# Binder substitutions at the surface of an archaeal proteasome subunit

The target was proteasome subunit beta from Archaea.

Target sequence: MSLSLVVVQQGYYIIPGATTVGIKGVDSVVLASEKRLSYGNFVVSKNAQKVFQLTRNAGAACAGLVSDMQGLIREAKALINLYILEQGRLPSVNTVAKVLSTYLFGNRLFPYFTETVVGGVDSTGPHIYVLDPLGSVIEDDYTAVGSGAEIAAGVLETWFKPGARADEISDLAVKAVKAGATRDAASGNGIDILVIGRSGVIRMETIQL

Starting binder sequence: DIIEEIIRTLREKIGFVQRYLRRMEDPEFAKDFVDFGHSREDYIRLHKEELEKLKRELEIYEKLAQ

Structure prediction before any mutation:
Amino acid sequence: MSLSLVVVQQGYYIIPGATTVGIKGVDSVVLASEKRLSYGNFVVSKNAQKVFQLTRNAGAACAGLVSDMQGLIREAKALINLYILEQGRLPSVNTVAKVLSTYLFGNRLFPYFTETVVGGVDSTGPHIYVLDPLGSVIEDDYTAVGSGAEIAAGVLETWFKPGARADEISDLAVKAVKAGATRDAASGNGIDILVIGRSGVIRMETIQL
Amino acid sequence: DIIEEIIRTLREKIGFVQRYLRRMEDPEFAKDFVDFGHSREDYIRLHKEELEKLKRELEIYEKLAQ
Repeated sequence: MSLSLVVVQQGYYIIPGATTVGIKGVDSVVLASEKRLSYGNFVVSKNAQKVFQLTRNAGAACAGLVSDMQGLIREAKALINLYILEQGRLPSVNTVAKVLSTYLFGNRLFPYFTETVVGGVDSTGPHIYVLDPLGSVIEDDYTAVGSGAEIAAGVLETWFKPGARADEISDLAVKAVKAGATRDAASGNGIDILVIGRSGVIRMETIQL
Repeated sequence: DIIEEIIRTLREKIGFVQRYLRRMEDPEFAKDFVDFGHSREDYIRLHKEELEKLKRELEIYEKLAQ
């Protein structure tokens, strides 16, 4: 890696935080994040995309460097589309997580500095997976990642209930992301929400803050 | 200042790696680990190696900033 490339990318790239959550319900998942892109103390964008649909029934939400999350998601979509073409079927949520994990591990010498929450619903039910920059994977019922994660996790720990309905986990996700946006300087502006059920996306919406 | 931005970025990267190393070592979270071909112990080693690399880079740039 050349010195000029490292300096230019570090000096001009956005160093974002995020408040990004994933929550599992009885037959659904929700992925949500706020929409702030900052460079140092300056807000560069109030409309940064951090929540992405990957398949009919799976998505991802990211925290970290926005350029890295965009690159990772682009590659993930390409690899998943290839899987669908070759196998003639949608991948399970476990397989989506495995595709991203394998890709991140393969890039471990030049890691994507993003935390990624993969969520979806397949024939085995709803699933939430959390991936770190080197590709390690943890499965959980709910999670928060990013600079506002501790704030959001406090909300999730207090109010999460196993077996909650899609509306209930959606309301909880909004509350958790709002808490992060209120207290974390790197989080704010709006909330993107992706809710996925047994038949695919239930809704995809943006709430202004 | 370019040197100060590099230092900030390195500290953020170190924070990411430290958080996930602590998670990997925490027995409460280890039970939720998903093995896709690399063990939890493999990832602990990889995170320790990345952390040492980043710390050495940070020391270099901190000296340049003095």

All structures and effects on binding were computed, and none was tested by experiment.

## 1. Position 50

With leucine in place of the binder's Glu50, predicted affinity improved over the starting design. In helix 3, the glutamate had only grazed target Pro111, Phe113 and Leu134, whereas leucine packed against all three. This nonpolar patch probably suited a hydrocarbon better than a carboxylate, which is costly to remove from water. The variant became the template, the best design so far and the basis for further substitutions.

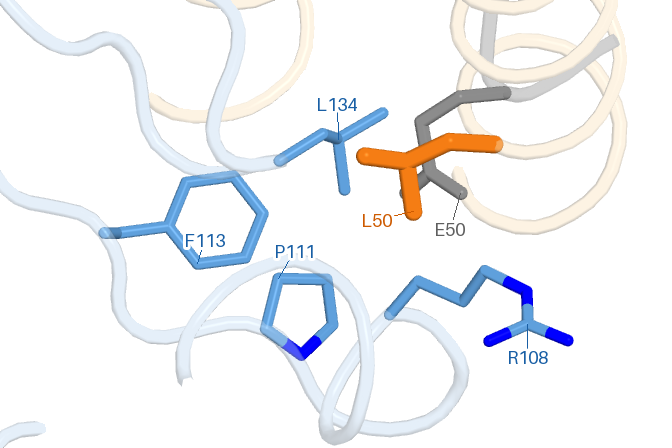
Leucine (orange) in place of Glu50 (gray), with target Arg108, Pro111, Phe113 and Leu134 in blue. In every panel, a dashed line is a polar contact in that particular model; only those that persist from model to model count as bonds in the text.

## 2. Positions 29 and 36

The variant with lysine in place of Phe29 and alanine in place of Phe36 was predicted to bind less strongly than the template. Position 29, in helix 2, traded packing against target Ile138 for a salt bridge to target Asp140. The loop residue Phe36 had lain against target Asn94, Ala97, Lys98, Ser101 and Val137, of which alanine reached only Lys98. The lost packing may have outweighed the new charge pair, and neither substitution was kept.

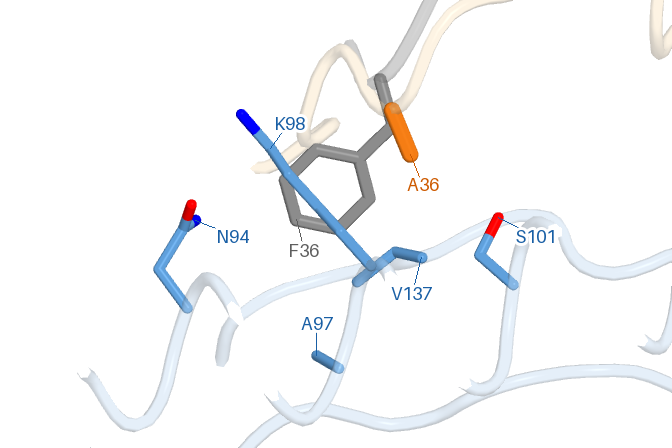
Alanine in place of Phe36, with target Asn94, Ala97, Lys98, Ser101 and Val137.

## 3. Positions 19 and 36

Introduced together, tyrosine in place of Arg19 and methionine in place of Phe36 were a neutral change for modelled binding. In helix 1, tyrosine gave up the salt bridge to target Glu115 and rested against target Ile15. Methionine preserved the loop's contacts with target Ala97, Lys98, Ser101 and Val137, suggesting that a long nonpolar chain could do much of the ring's work. The template was retained.

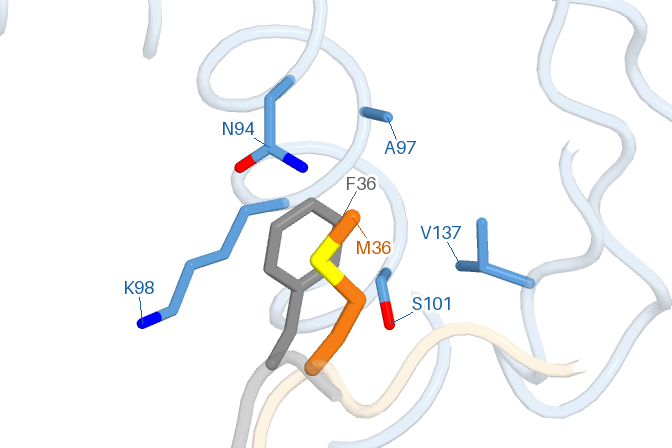
Methionine in place of Phe36, with target Asn94, Ala97, Lys98, Ser101 and Val137.

## 4. Positions 5 and 43

Threonine in place of Glu5, with glutamine in place of Tyr43, was unfavorable for predicted binding. Glu5, in helix 1, had touched target Tyr13 and hydrogen-bonded to target Tyr39; threonine made no lasting contact. Tyr43, in helix 3, had covered target Phe105, Leu134, Gly135 and Ser136 and hydrogen-bonded to the Gly135 backbone. Glutamine bonded to the Leu134 backbone but packed only against Ser136. Either loss could have mattered, and the pair was dropped.

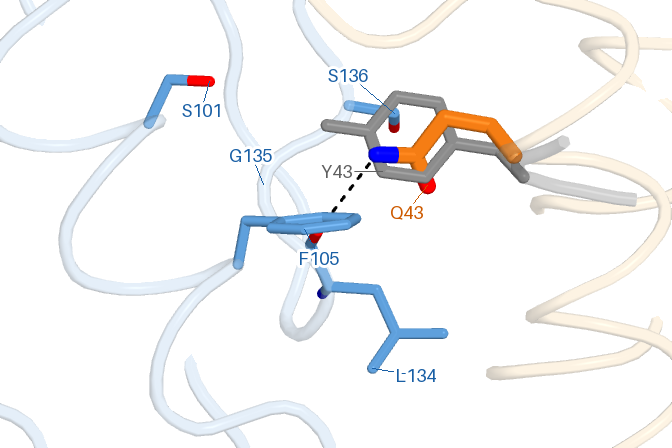
Glutamine in place of Tyr43, with target Phe105, Leu134, Gly135 and Ser136.

## 5. Position 23

Computed affinity was essentially unchanged with lysine in place of Arg23. The helix 1 arginine had merely brushed target Ile138, and lysine found no consistent partner. There was apparently little packing to lose, and the positive charge was conserved. The template kept its arginine.

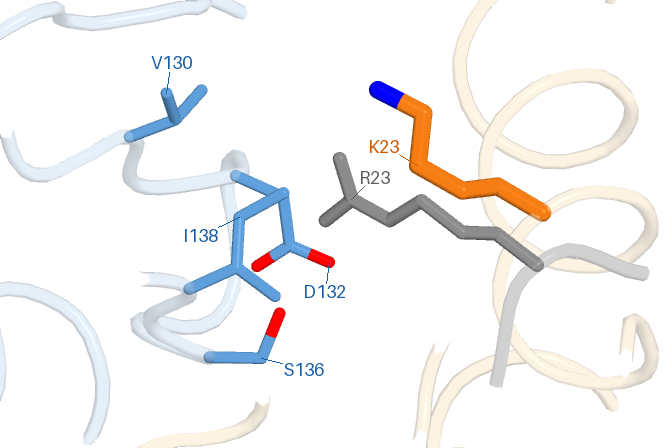
Lysine in place of Arg23, with target Val130, Asp132, Ser136 and Ile138.

## 6. Positions 2 and 36

With tryptophan in place of Ile2 and glutamate in place of Phe36, the binder was predicted to bind far less strongly than the template. Ile2, early in helix 1, had contacted target Leu3, Val7 and Tyr13. The variant could not be placed reliably, so its contacts were unknown. A charge on the surface formerly covered by Phe36 was a plausible cause, as was the bulk of tryptophan. Neither was carried forward.

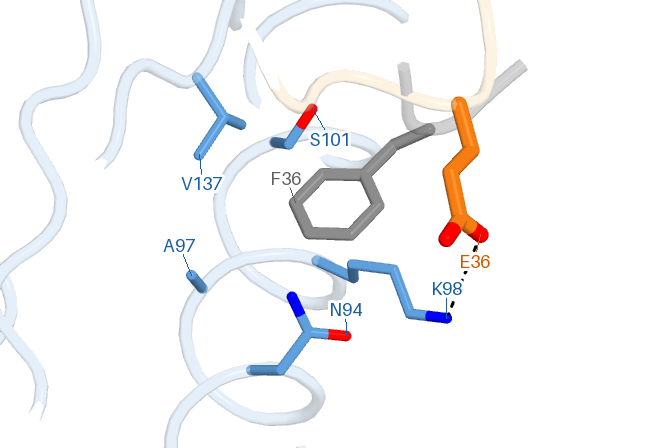
Glutamate in place of Phe36, with target Asn94, Ala97, Lys98, Ser101 and Val137.

## 7. Positions 19 and 23

Introduced into helix 1, valine in place of Arg19 and aspartate in place of Arg23 were a large setback for predicted binding. No dependable model of the complex emerged. The pair removed the arginine that bridged to target Glu115 and made this stretch much more negative, perhaps causing repulsion from the target's Glu115 and Asp132. The template stood.

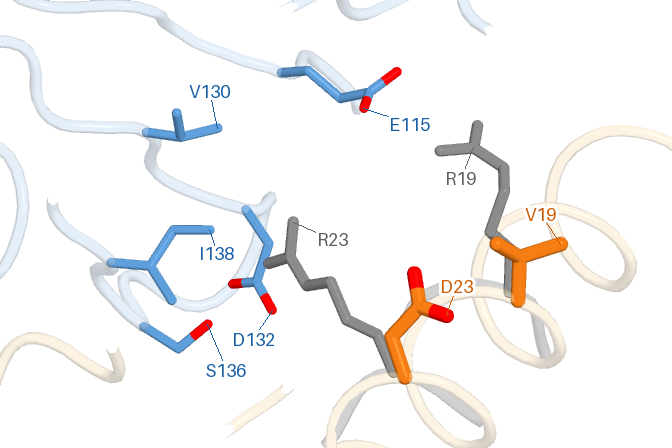
Valine in place of Arg19 and aspartate in place of Arg23, laid onto the template's pose, with target Glu115, Asp132 and Ile138.

## 8. Position 32

Lysine in place of Asp32 was favorable for modelled binding. The helix 2 aspartate had held its negative charge close to target Asp140. Lysine kept the main-chain hydrogen bond to target Glu139, lay against Asp140 and formed a salt bridge with it. Turning repulsion into attraction probably explained the gain, although binder Arg23 also acquired a salt bridge to target Glu115. This variant became the template.

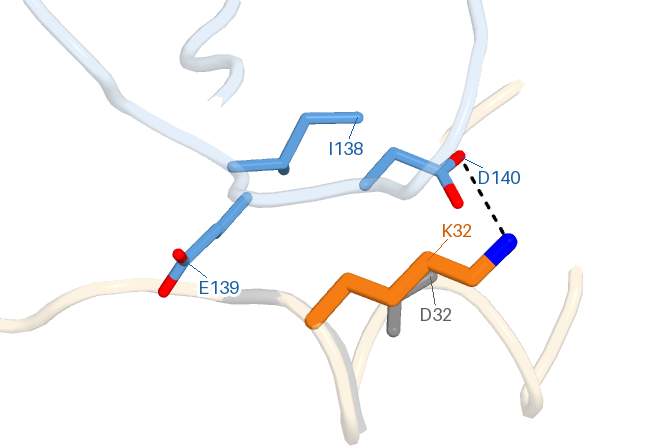
Lysine in place of Asp32, with target Ile138, Glu139 and Asp140.

## 9. Positions 36 and 43

Predicted affinity fell sharply with asparagine in place of Phe36 and aspartate in place of Tyr43. The binder shifted on the target, and the broad packing of both rings gave way to hydrogen bonds, from Asn36 to the backbone of target Gly135 and from Asp43 to target Ser136. Small polar groups seemed poor replacements for so much buried surface. The variant was set aside.

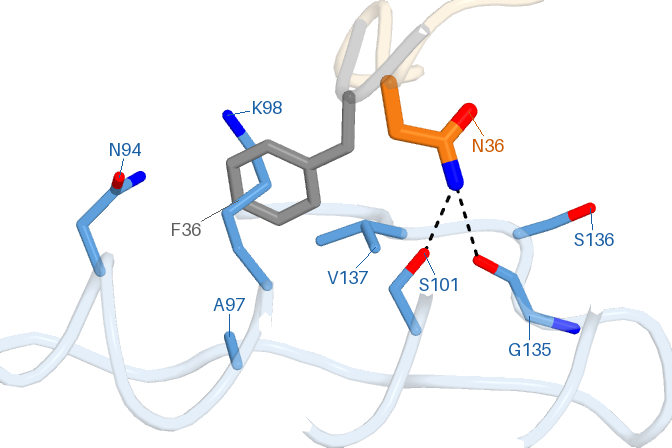
Asparagine in place of Phe36, with target Ala97, Lys98, Ser101, Gly135 and Val137.

## 10. Position 13

The variant with isoleucine in place of Lys13 appeared, in the models, to bind less strongly than the template. Both side chains reached from helix 1 to target Phe113. However, binder Phe16 and Leu50 lost contact with that ring, and Phe16 also with target Gly64. The branched isoleucine may have disturbed the surrounding packing, and lysine was retained.

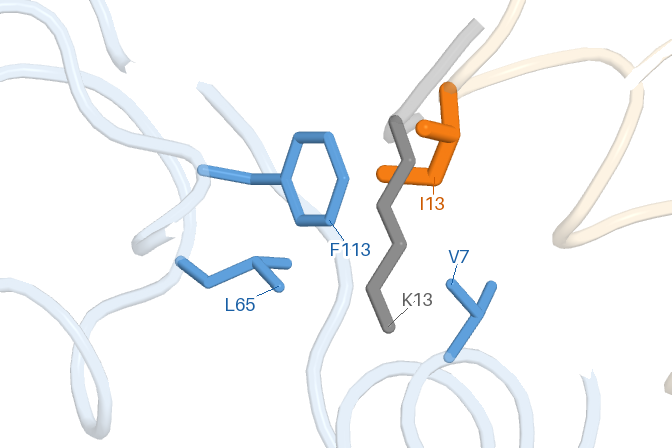
Isoleucine in place of Lys13, with target Val7, Leu65 and Phe113.

## 11. Position 32

In this binder, arginine in place of Lys32 was a neutral change for predicted binding. It preserved the main-chain hydrogen bond to target Glu139 and the salt bridge to target Asp140, while adding contact with target Ile138. The positive charge seemed to matter more than the group that bore it. Lysine stayed in the template.

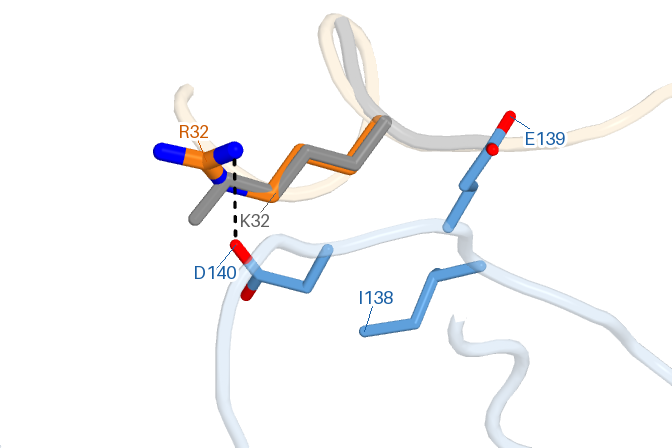
Arginine in place of Lys32, with target Ile138, Glu139 and Asp140.

## 12. Position 47

Isoleucine in place of His47 was unfavorable for computed binding. From helix 3, histidine had hydrogen-bonded to target Asp132 and leaned on target Leu134; isoleucine scarcely reached either. Binder Arg23 also lost its bridge to target Glu115, and binder Leu50 its contact with Leu134. A nonpolar side chain probably left the carboxylate without a needed partner. Histidine was kept.

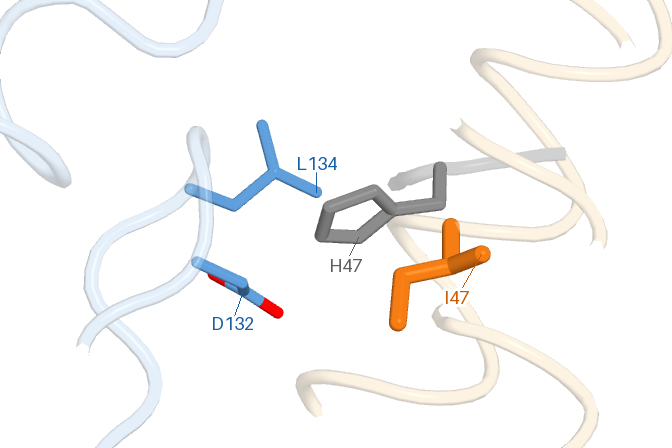
Isoleucine in place of His47, with target Asp132 and Leu134.

## 13. Positions 22 and 43

Modelled affinity was greatly reduced with valine in place of Arg22 and arginine in place of Tyr43. Position 22 had no stable target contact in either form. Arg43 hydrogen-bonded to the target backbone at Leu134 and Gly135 and touched Ser136, but lacked the ring's packing against target Phe105. That loss was a likely cause, though valine, a poor helix former, might also have unsettled helix 1. Neither substitution was adopted.

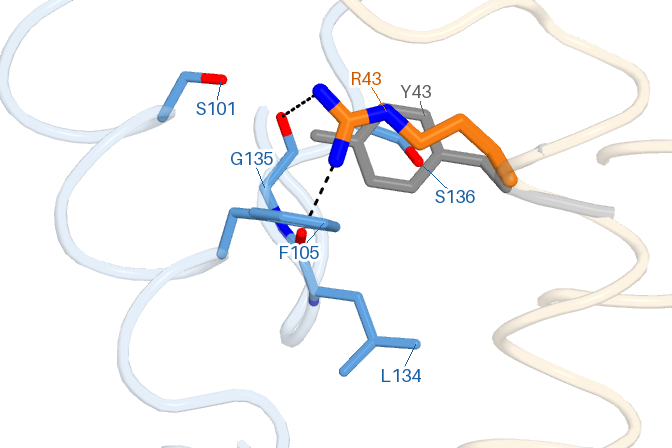
Arginine in place of Tyr43, with target Phe105, Leu134, Gly135 and Ser136.

## 14. Position 12

The variant with aspartate in place of Glu12 was expected to bind about as strongly as the template. Both helix 1 side chains touched target Pro16 and carried the same charge, so shortening the chain apparently cost little. The template was unchanged.

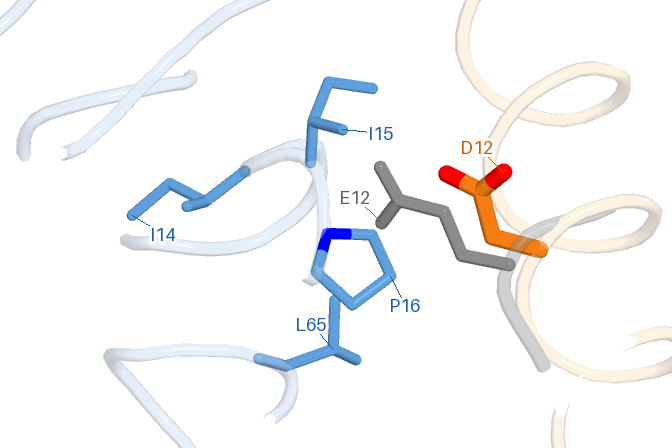
Aspartate in place of Glu12, with target Ile14, Ile15, Pro16 and Leu65.

## 15. Positions 19 and 38

Introduced together, glutamine in place of Arg19 and tyrosine in place of His38 were a setback for predicted binding. Glutamine lost the salt bridge to target Glu115, while the loop tyrosine met target Phe105 as histidine had. Losing the bridge had been tolerated in trial 3, but there the replacement found another contact, which glutamine did not. An effect of the larger ring at position 38 could not be excluded. Both were discarded.

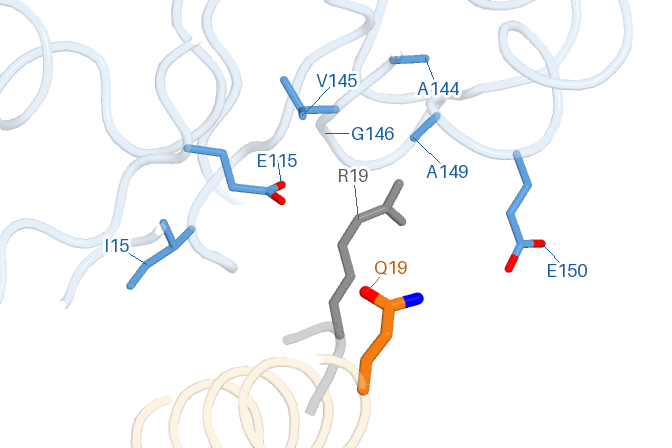
Glutamine in place of Arg19, with target Ile15, Glu115 and Val145.

## 16. Position 34

Phenylalanine in place of Val34 was unfavorable for modelled binding. This loop position kept its main-chain hydrogen bond to target Val137 and its packing against target Tyr129, Val137 and Glu139, but lost Ile138. Binder Phe16 also parted from target Gly64, and binder Arg23 from target Glu115. The ring may have been too bulky to sit snugly along the target strand. Valine remained.

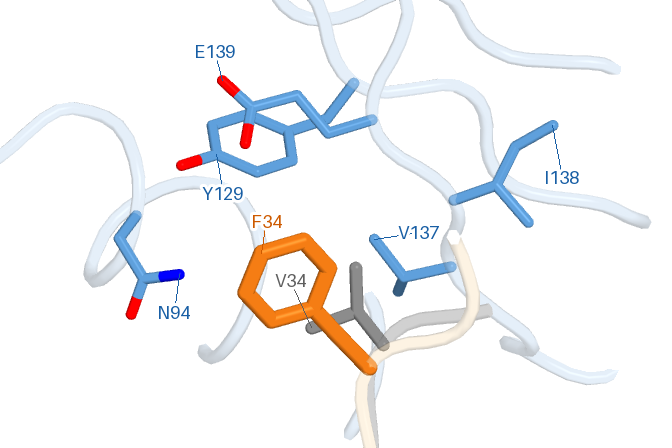
Phenylalanine in place of Val34, with target Tyr129, Val137, Ile138 and Glu139.

## 17. Positions 16 and 42

Predicted affinity improved with isoleucine in place of Phe16 and glutamate in place of Asp42. In helix 1, Phe16 had touched target Pro16, Gly64, Phe113 and Glu115; isoleucine met target Ile15, Glu115 and Pro133. In helix 3, the longer glutamate reached target Phe105, where aspartate had lacked a regular partner. Better fit at either site could have been responsible, despite the loss of binder Arg23's bridge to Glu115. Both substitutions entered the template.

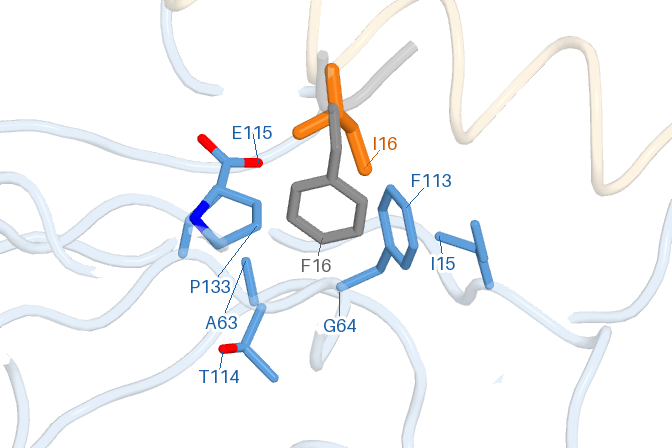
Isoleucine in place of Phe16, with target Ile15, Gly64, Phe113, Glu115 and Pro133.

## 18. Positions 5 and 24

The variant with methionine in place of Glu5 and leucine in place of Met24, both in helix 1, was predicted to bind more strongly than the template. In that template Glu5 touched only target Tyr39, whereas methionine also reached target Ser4, Val8 and Tyr13. Position 24 skimmed target Asp132 and Ser136 before and after. The wider nonpolar packing offered a plausible explanation, but the substitutions were not tested separately. Both were kept.

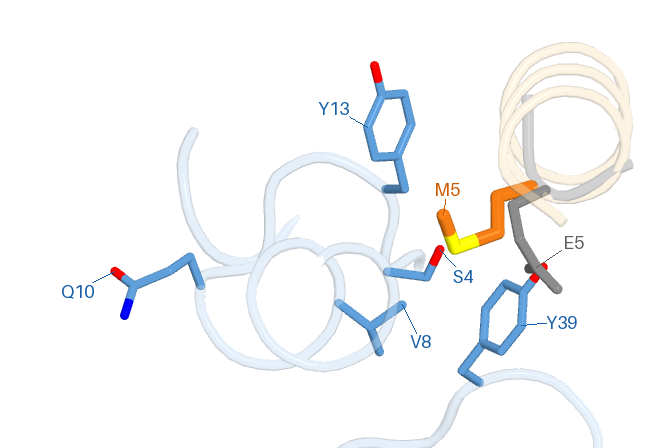
Methionine in place of Glu5, with target Ser4, Val8, Tyr13 and Tyr39.

## The resulting binder and the target's preferences

The best design came from trial 18 and combined Met5, Ile16, Leu24, Lys32, Glu42 and Leu50. Its predicted binding was far better than that of the starting design, and its interface was modelled with confidence.

Final sequence: DIIEMIIRTLREKIGIVQRYLRRLEDPEFAKKFVDFGHSREEYIRLHKELLEKLKRELEIYEKLAQ

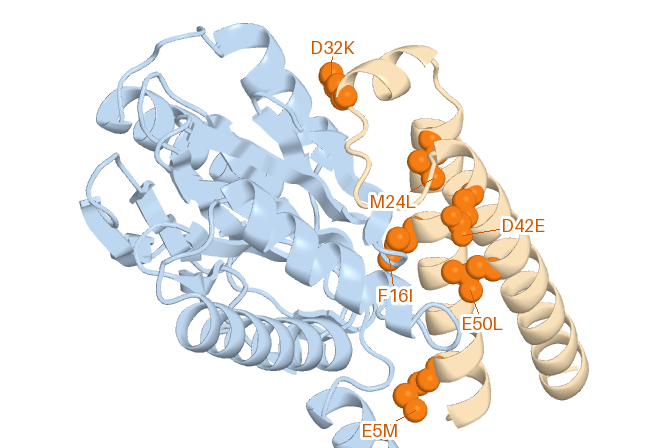
The final complex, with the target in pale blue, the binder in pale orange and the side chains that differ from the start as orange spheres.

The predictions favored broad packing from binder positions 36 and 43: phenylalanine, or perhaps methionine, against the target helix around Ala97 and Lys98, and tyrosine between target Phe105 and Gly135. Leucine at position 50 suited the nonpolar patch around target Phe113, and compact valine at 34 suited the strand at target Val137. Methionine at 5 and isoleucine at 16 were favored too, though tested only alongside Leu24 and Glu42, respectively.

Among polar residues, the models preferred a positive charge at position 32 opposite target Asp140, histidine at 47 beside target Asp132, and lysine over isoleucine at 13. They disfavored a bulky ring at 34, isoleucine at 47, and the joint change to valine at 19 and aspartate at 23 near target Glu115. Every variant with a small or polar residue at 36, or without the ring at 43, also lost predicted affinity, even where new hydrogen bonds formed, although each carried a second substitution.